# Designing a minibinder against a YolD-like protein

Our target was a YolD-like family protein from Bacillus sp. EB01, possibly just one domain of it: MGIRDRGSLECRGFEEIEENILFAMEFAIPARIKIWDNRFFKECRGMIHRLDEINKVLYLETEEGRMIKITFSDIIEAFSEDT

We started from this 94-residue minibinder: SRRDAREFIRAFRELIRRGEREDPEAARKLREIAEAFLRILSPRRLRLHARMVDYLLRKGRSAREAIEAYRRRLASRAPYSPEARRALEIVERL

Co-folded model of the target and the binder:
């Protein structure tokens, strides 16, 4: 799993984030990802296409069809439509 | 873990049970898939498939719809997932 926090305390919420992302990507289920953008929270909705474990980036296609990159460390919450 | 395997068995048994009346052939294929997955998938993977089945049972209006939606999800994953490809082979043989 490539979304792990490096060197800090592991918490239950981080594992849920990782599992929700993997579930949504694996089964092509819409996802909602909340990120921290230095000033405010932002939510991105769409389809997760892949995870880049080397660069620690998630690729999400928005409902408008635009591909965006989300840095793993910016992710605060992630949900699949089944939650 | 054994909890993950039990949850997988419970979820698939429910889908199979509901499907037996509507589409016995599909239910039989699902049983074969479940048996194969129990032999080859990690506990995490079993948990993910159980979660998907539960989701589809909640979303589908019938067991037939849930089974077909599951098949479509496996088909979309087959290029990237050996387990999905194996499951589709089971479906196609029958």
């Amino acid at each position: 799993m490539g979304i792990r926090d490096r060197g800090s305390l592991e918490c239950r919420g981080f594992e849920e984030i990782e599992e929700n992302i993997l579930f949504a990507m694996e089964f092509a289920i819409p996802a909602r990802i909340k990120i921290w953008d230095n000033r405010f929270f932002k939510e991105c909705r769409g389809m997760i296409h892949r995870l880049d474990e080397i660069n620690k980036v998630l690729y999400l296609e928005t409902e408008e069809g635009r591909m965006i990159k989300i840095t793993f460390s910016d992710i605060i919450e992630a949900f699949s439509e089944d939650t | 873990s054994r909890r993950d395997a039990r949850e997988f068995i419970r979820a698939f048994r429910e889908l199979i049970r509901r499907g037996e009346r509507e589409d016995p052939e599909a239910a039989r294929k699902l049983r074969e898939i479940a048996e194969a997955f129990l032999r080859i998938l990690s506990p995490r993977r079993l948990r993910l498939h159980a979660r998907m089945v539960d989701y589809l049972l909640r979303k589908g209006r019938s067991a037939r719809e849930a089974i077909e939606a599951y098949r479509r999800r496996l088909a979309s994953r087959a290029p990237y997932s050996p387990e999905a490809r194996r499951a589709l082979e089971i479906v196609e043989r029958l």

Every structure and outcome you will meet here was computed, and none was measured.

The site lay along a target helix carrying E19, N20, L22, F23, M25, E26 and F27. Around it were the target's loop residues A28, I29, D82 and T83, and its strand residues I48, H49 and S80.

The binder approached mainly with helix 3. Its L48, H49 and M52 covered the target's F23 and F27, while its Y55 lay against target I29 and D82. Binder R45, R47, R51 and K59 formed salt bridges to target E26, E19, D82 and E81, respectively. From helix 4, R73 reached target F27 and R77 reached target E26.

In each round, a script edited the running best. Edited residues always belong to the binder, and the residues they contact belong to the target.

## Round 1: R51L and K59M

Predicted engagement of the target by the R51L, K59M variant waned sharply, and the starting design stayed. R51 had hydrogen-bonded to N20, rested on F23 and paired with D82, while K59 had paired with E81. The variant had no reliable pose. Removing positive charge beside those acidic residues was a plausible cause.

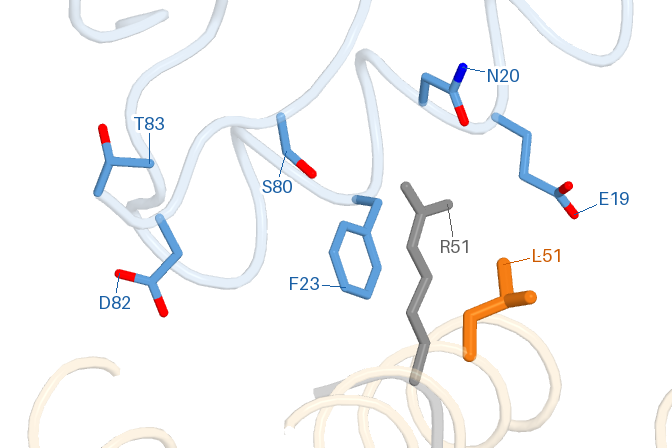
R51L near target N20, F23 and D82, with the old side chain gray, the new one orange and target residues blue. In every panel, a dashed line is a polar contact in that particular model; the text follows the consensus of the predictions, so the two can differ.

## Round 2: R47Y and R58H

With R47Y and R58H, predicted affinity sank below the running best, so neither was kept. On helix 3, R47 had formed a salt bridge with E19, and R58 a hydrogen bond to the D82 backbone. The new complex could not be placed confidently. Both replacements have less reach and are largely uncharged, which may have mattered.

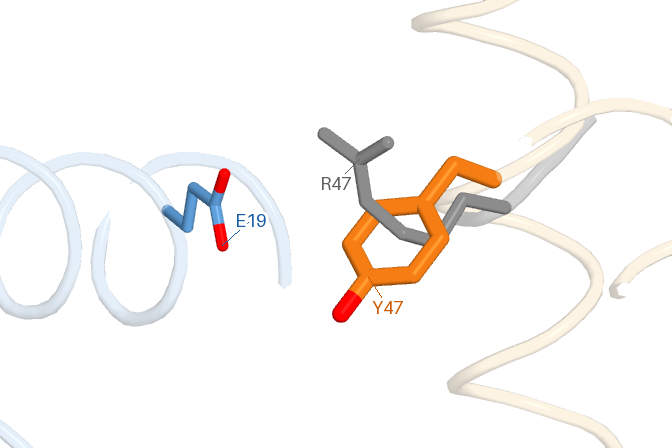
R47Y beside target E19.

## Round 3: H49F and V53L

With H49F and V53L, the modelled complex seemed far more loosely bound, and we moved on without them. Binder H49 had leaned on F27, whereas V53 had no consistent target contact. Phenylalanine might look like a natural partner for F27, yet no dependable pose emerged, and the contacts could not tell us why.

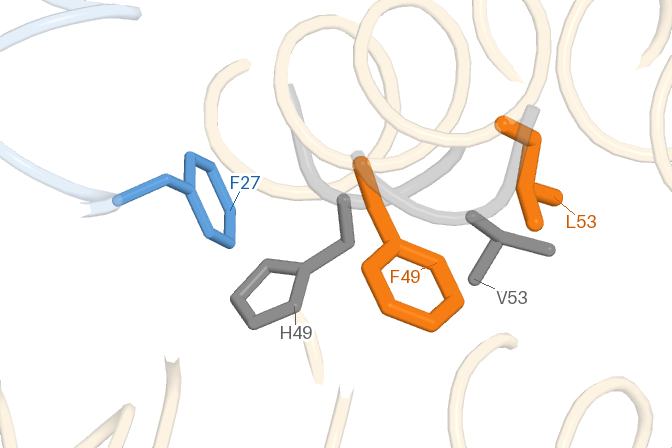
H49F and V53L, with target F27.

## Round 4: R51K and Y55M

In the R51K, Y55M variant, the predicted interaction was roughly preserved, and the starting design remained the running best. K51 kept the N20 hydrogen bond and F23 contact, but its salt bridge moved from D82 to E19. M55 covered I29 and D82 as tyrosine had. Elsewhere, binder R77 traded its E26 salt bridge for contacts with M25. Similar chemistry apparently did a similar job.

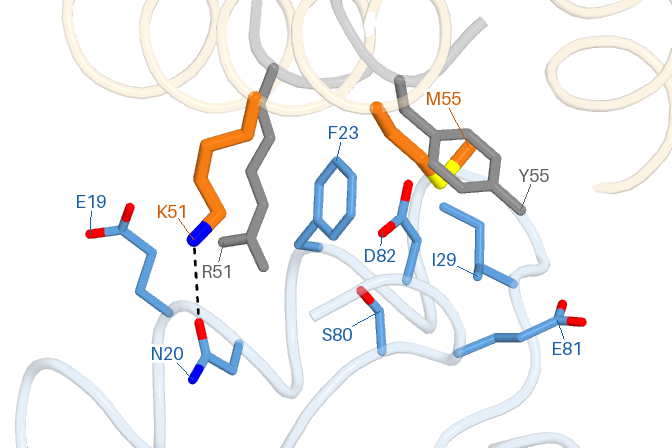
R51K and Y55M among target E19, N20, F23, I29 and D82.

## Round 5: M52F and R73K

Together, M52F and R73K were predicted to help binding, giving us a new running best. M52 had touched F23 and F27, and F52 extended that contact to I29. K73 stayed against F27 but shifted its backbone hydrogen bond from F27 to A28. Binder R58 also gained a salt bridge with D82. A broad aromatic ring plausibly filled this hydrophobic patch better, though the credit belonged to the pair.

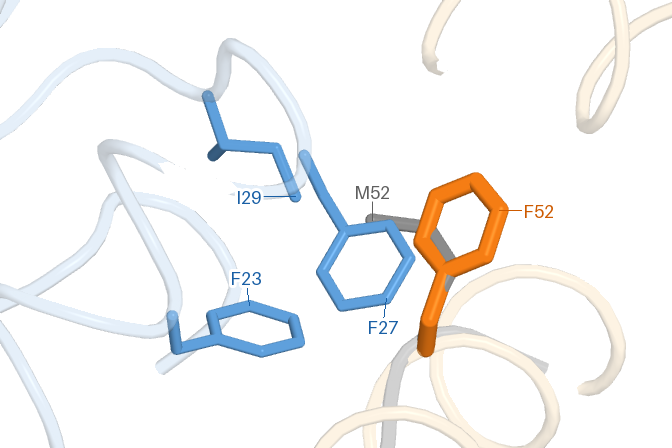
M52F against target F23, F27 and I29.

## Round 6: R45Y and K73V

Predicted engagement intensified with R45Y and K73V, and both were carried forward. By now, R45 only grazed M1, whereas Y45 lay against E26 and hydrogen-bonded to it. V73 gave up the bond to A28 but kept touching F27, which binder L48 now reached as well. Tyrosine offers both a flat surface and a hydroxyl donor, which may have suited the glutamate.

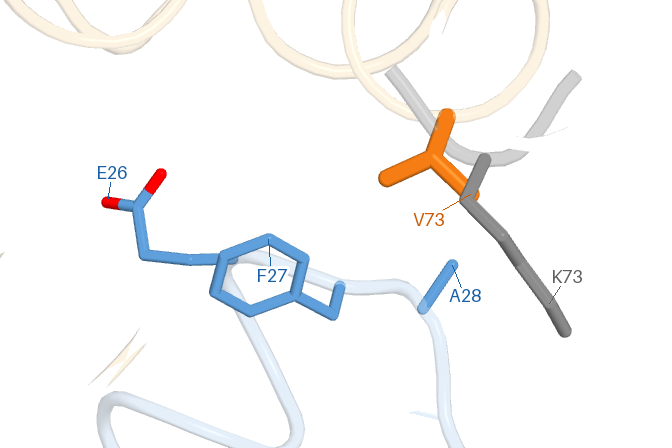
K73V near target E26, F27 and A28.

## Round 7: L48K and V73L

The L48K, V73L variant's predicted affinity fell far below the running best, and it was dropped. L48 had nestled against E19, F23 and F27, with V73 also on F27. No trustworthy pose remained. A charge beside those rings was probably costly, although the larger leucine at 73 could also have crowded them.

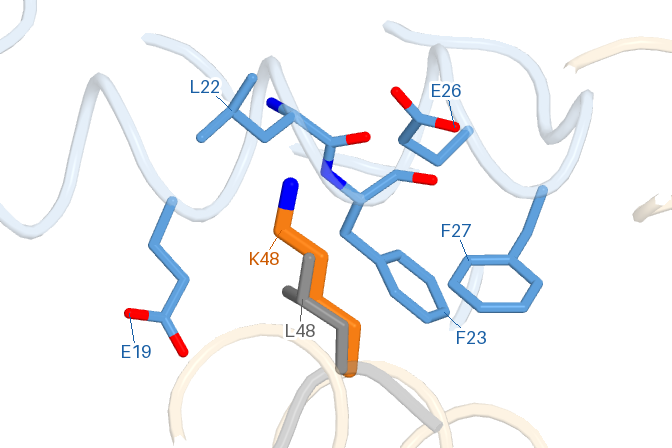
L48K near target E19, F23 and F27, with the variant laid onto the earlier design's pose.

## Round 8: L48Q and R51K

With L48Q and R51K, the computed complex seemed much looser, so the running best stood. Both original residues had touched F23, and the variant's placement was uncertain. Since K51 had been tolerated in round 4, suspicion fell on the polar glutamine at 48, though the surrounding design had changed since then.

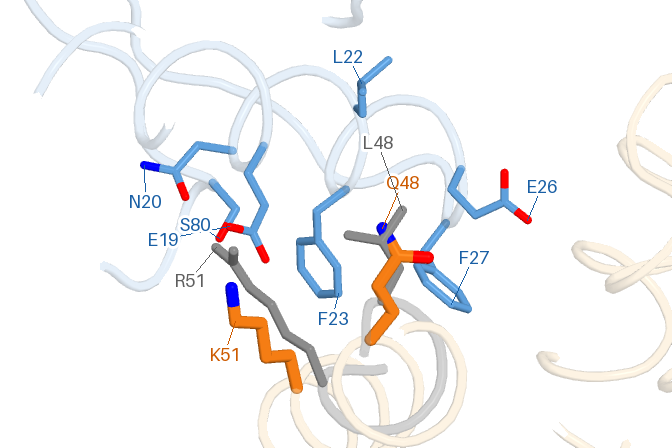
R51K and L48Q around target E19, N20, F23 and F27.

## Round 9: Y45L and H49I

In the Y45L, H49I variant, the predicted interaction was greatly weakened, and both edits were discarded. Leucine could not supply the hydrogen bond Y45 had made to E26, and isoleucine replaced the histidine ring beside F27. Without a credible pose, we could not tell which change mattered more.

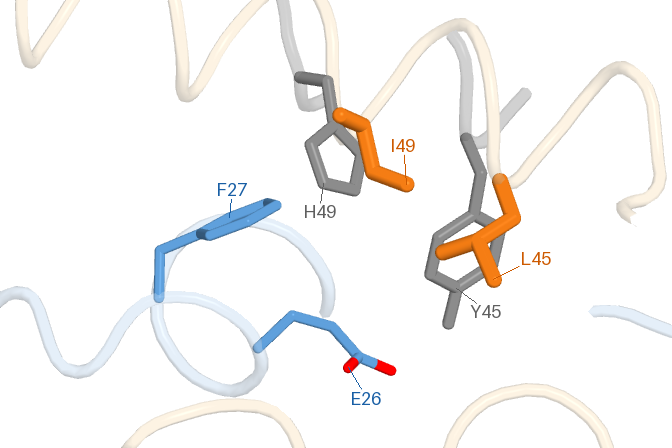
Y45L and H49I beside target E26 and F27.

## Round 10: L48E and F52W

The pair L48E and F52W was predicted to hurt binding badly and was set aside. The original residues had jointly covered F23 and F27, and the model could not settle on a new arrangement. Glutamate would bring negative charge near those rings and E19, while tryptophan may have been too bulky.

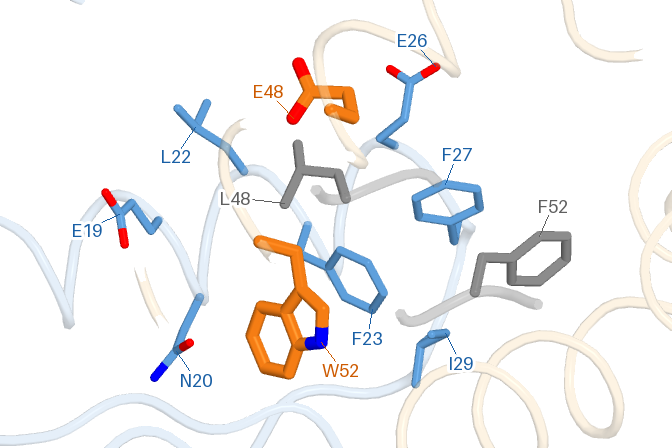
L48E and F52W around target E19, F23, F27 and I29.

## Round 11: F52Y and Y70F

Modelled engagement waned with F52Y and Y70F, leaving the running best unchanged. Y52 still touched F23, F27 and I29. On helix 4, Y70 had brushed F27, but F70 made no lasting contact, and binder R77 stopped resting on M25. A hydroxyl in the hydrophobic patch may have been unwelcome, but these small contact changes did not settle it.

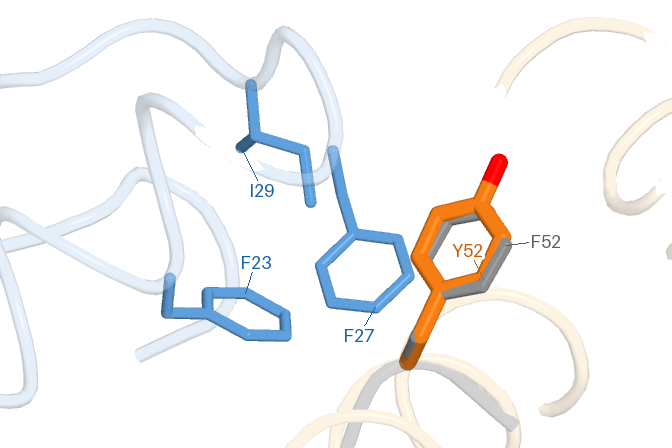
F52Y against target F23, F27 and I29.

## Round 12: R44L and Y55H

With R44L and Y55H, predicted affinity rose above the running best, and this variant took its place. R44 had paired with E18 and touched L22, while L44 gave up the salt bridge and lay against E19 and L22. H55 kept tyrosine's contacts with I29 and D82 and added a hydrogen bond to the D82 backbone. Better hydrophobic fit, the new bond, or both could have contributed.

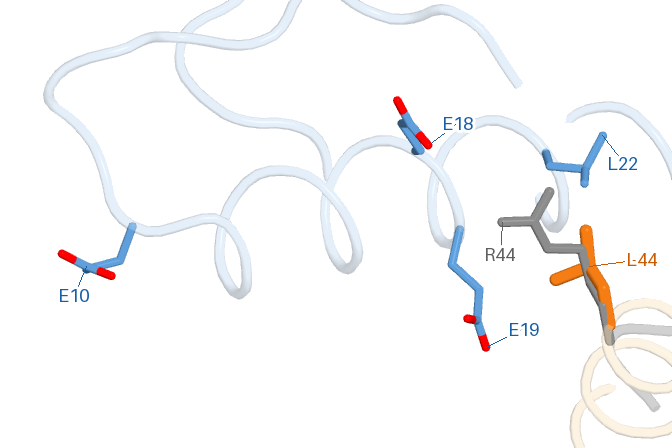
R44L near target E18, E19 and L22.

## Round 13: R3E and D23S

With R3E and D23S, the modelled complex seemed more loosely bound, and neither edit was retained. Position 3, in helix 1, and position 23, in a loop, had no persistent target contact before or after. Binder L48 lost touch with F27, but the contacts did not explain how these edits could cause that.

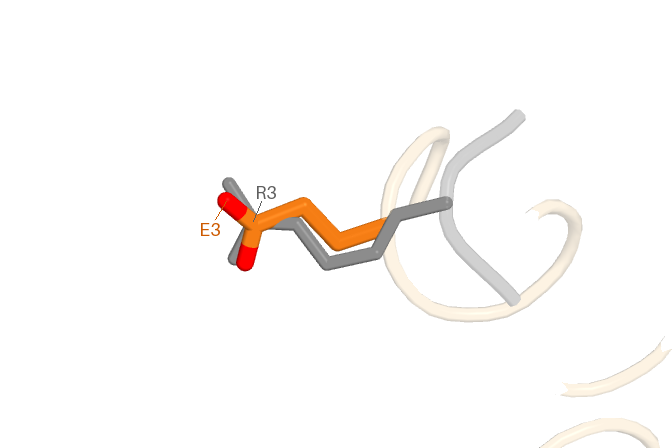
R3E, with no target residue close enough to be drawn.

## Round 14: F52E and R77M

In the F52E, R77M variant, the predicted interaction was severely weakened, so we kept the running best. F52 had filled the hydrophobic patch, and R77 had lain along M25 and E26, hydrogen-bonding to the backbones of target M25 and H49. No convincing pose survived. Glutamate would put charge in the patch, and methionine cannot donate those bonds, so either could have been responsible.

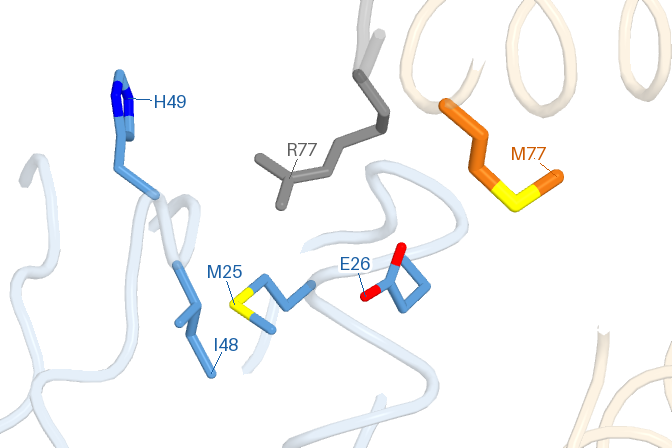
R77M near target M25, E26 and H49, with the variant laid onto the earlier design's pose.

## Round 15: L44S and H49Y

Combining L44S with H49Y was predicted to hurt binding greatly, and the variant was dropped. S44 lost leucine's contacts with E19 and L22, while Y49 still touched F27. Binder R51 gained a salt bridge to E19, but binder L48 left E19, and R77 lost its bond to the target's H49 backbone. Serine was probably too small, though the tyrosine may also have disturbed its neighbors.

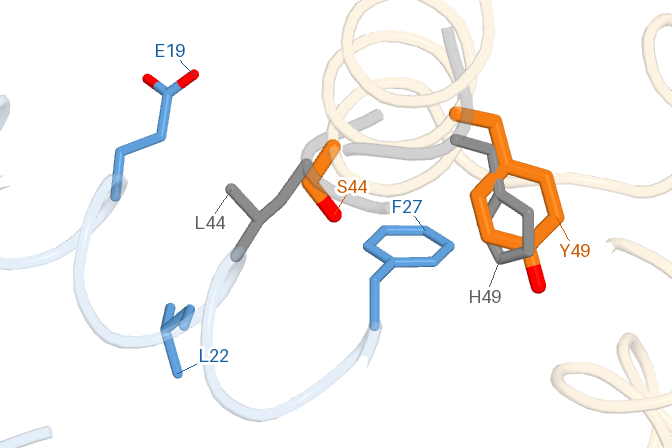
H49Y and L44S, with target E19, L22 and F27.

## Round 16: R51K and F52E

Computed engagement fell steeply with R51K and F52E, and the running best held. These neighbors had both rested on F23, and the variant could not be positioned reliably. With lysine tolerated once before, the likelier cause was glutamate facing F23, F27 and I29, echoing round 14.

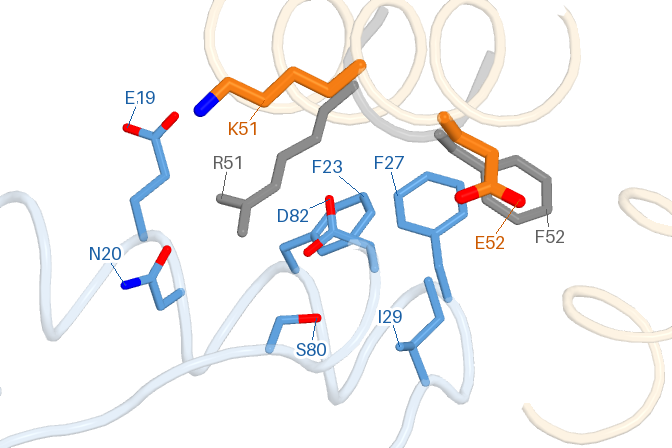
R51K and F52E near target F23, F27, I29 and D82, with the variant laid onto the earlier design's pose.

## Round 17: H55S and S81A

The H55S, S81A variant's predicted affinity sank far below the running best, so it was not kept. S55 lost I29 and the backbone hydrogen bond, and only skimmed D82. In a binder loop, A81 lost serine's hydrogen bond to E26. Binder K59 gained a salt bridge to D82, but R51 lost its own, and Y45 and R58 lost hydrogen bonds to E26 and D82, respectively. Both polar flanks appeared to loosen.

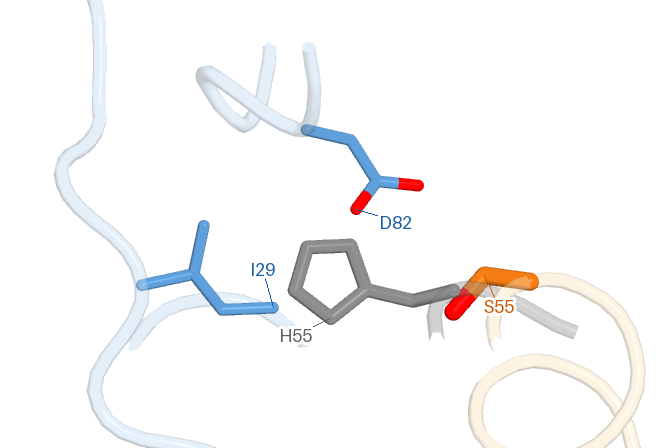
H55S beside target I29 and D82.

## Round 18: L44A and R77Q

With L44A and R77Q, the modelled complex seemed far more loosely bound, and the edits were left behind. No pose was well supported. Alanine offers little of the surface leucine had laid against E19 and L22, and glutamine may have been too short for arginine's backbone bonds.

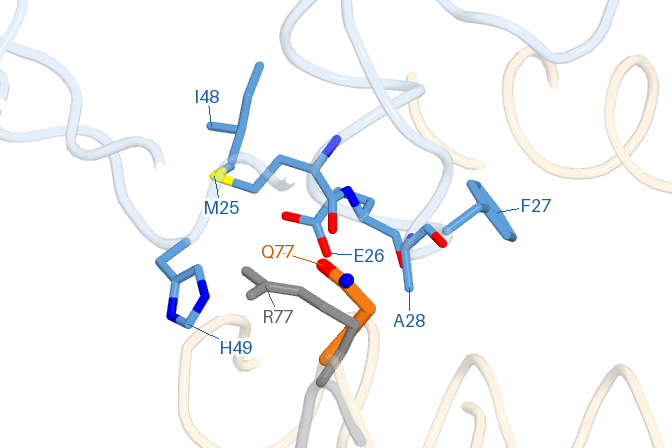
R77Q near target M25, E26 and H49, with the variant laid onto the earlier design's pose.

## The final design and what the target wants

The overall best came from round 12 and carried R44L, R45Y, M52F, Y55H and R73V: SRRDAREFIRAFRELIRRGEREDPEAARKLREIAEAFLRILSPLYLRLHARFVDHLLRKGRSAREAIEAYRRVLASRAPYSPEARRALEIVERL

Its interface was modelled confidently, and its predicted binding was far better than the starting design's.

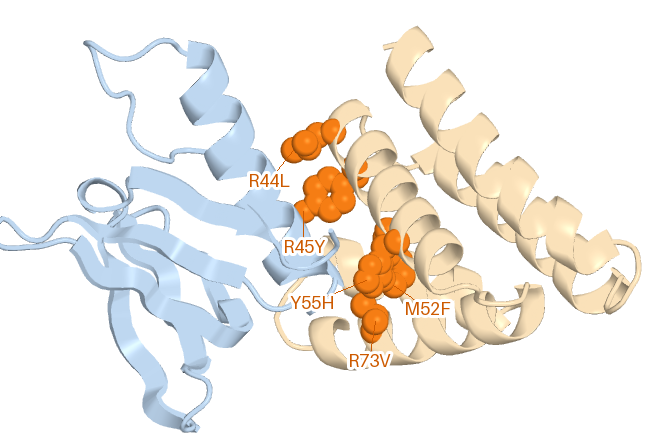
The whole final complex, with the target pale blue, the binder pale orange and side chains that differ from the start as orange spheres.

So what should you take away? Edits came in pairs, so each preference is an inference. The predictions favored hydrophobic cover for target F23, F27 and I29, with leucine at binder position 48 and phenylalanine at 52, flanked by histidine at 49 and a compact valine at 73. Leucine at 44 extended that cover to target L22.

Around this center, they favored hydrogen-bond donors and positive charges. Binder Y45 and S81 met target E26, and binder R47 met target E19. Binder R51, H55 and R58 gathered around target D82, while a long arginine at 77 reached the backbones of target M25 and H49.

The predictions argued against polar or charged residues at binder positions 48 and 52, extra bulk at 52 or 73, very small side chains at 44 or 55, and replacing the histidine at 49. They also discouraged stripping donors and positive charges from the rim, where they met the target's acidic side chains and exposed backbone.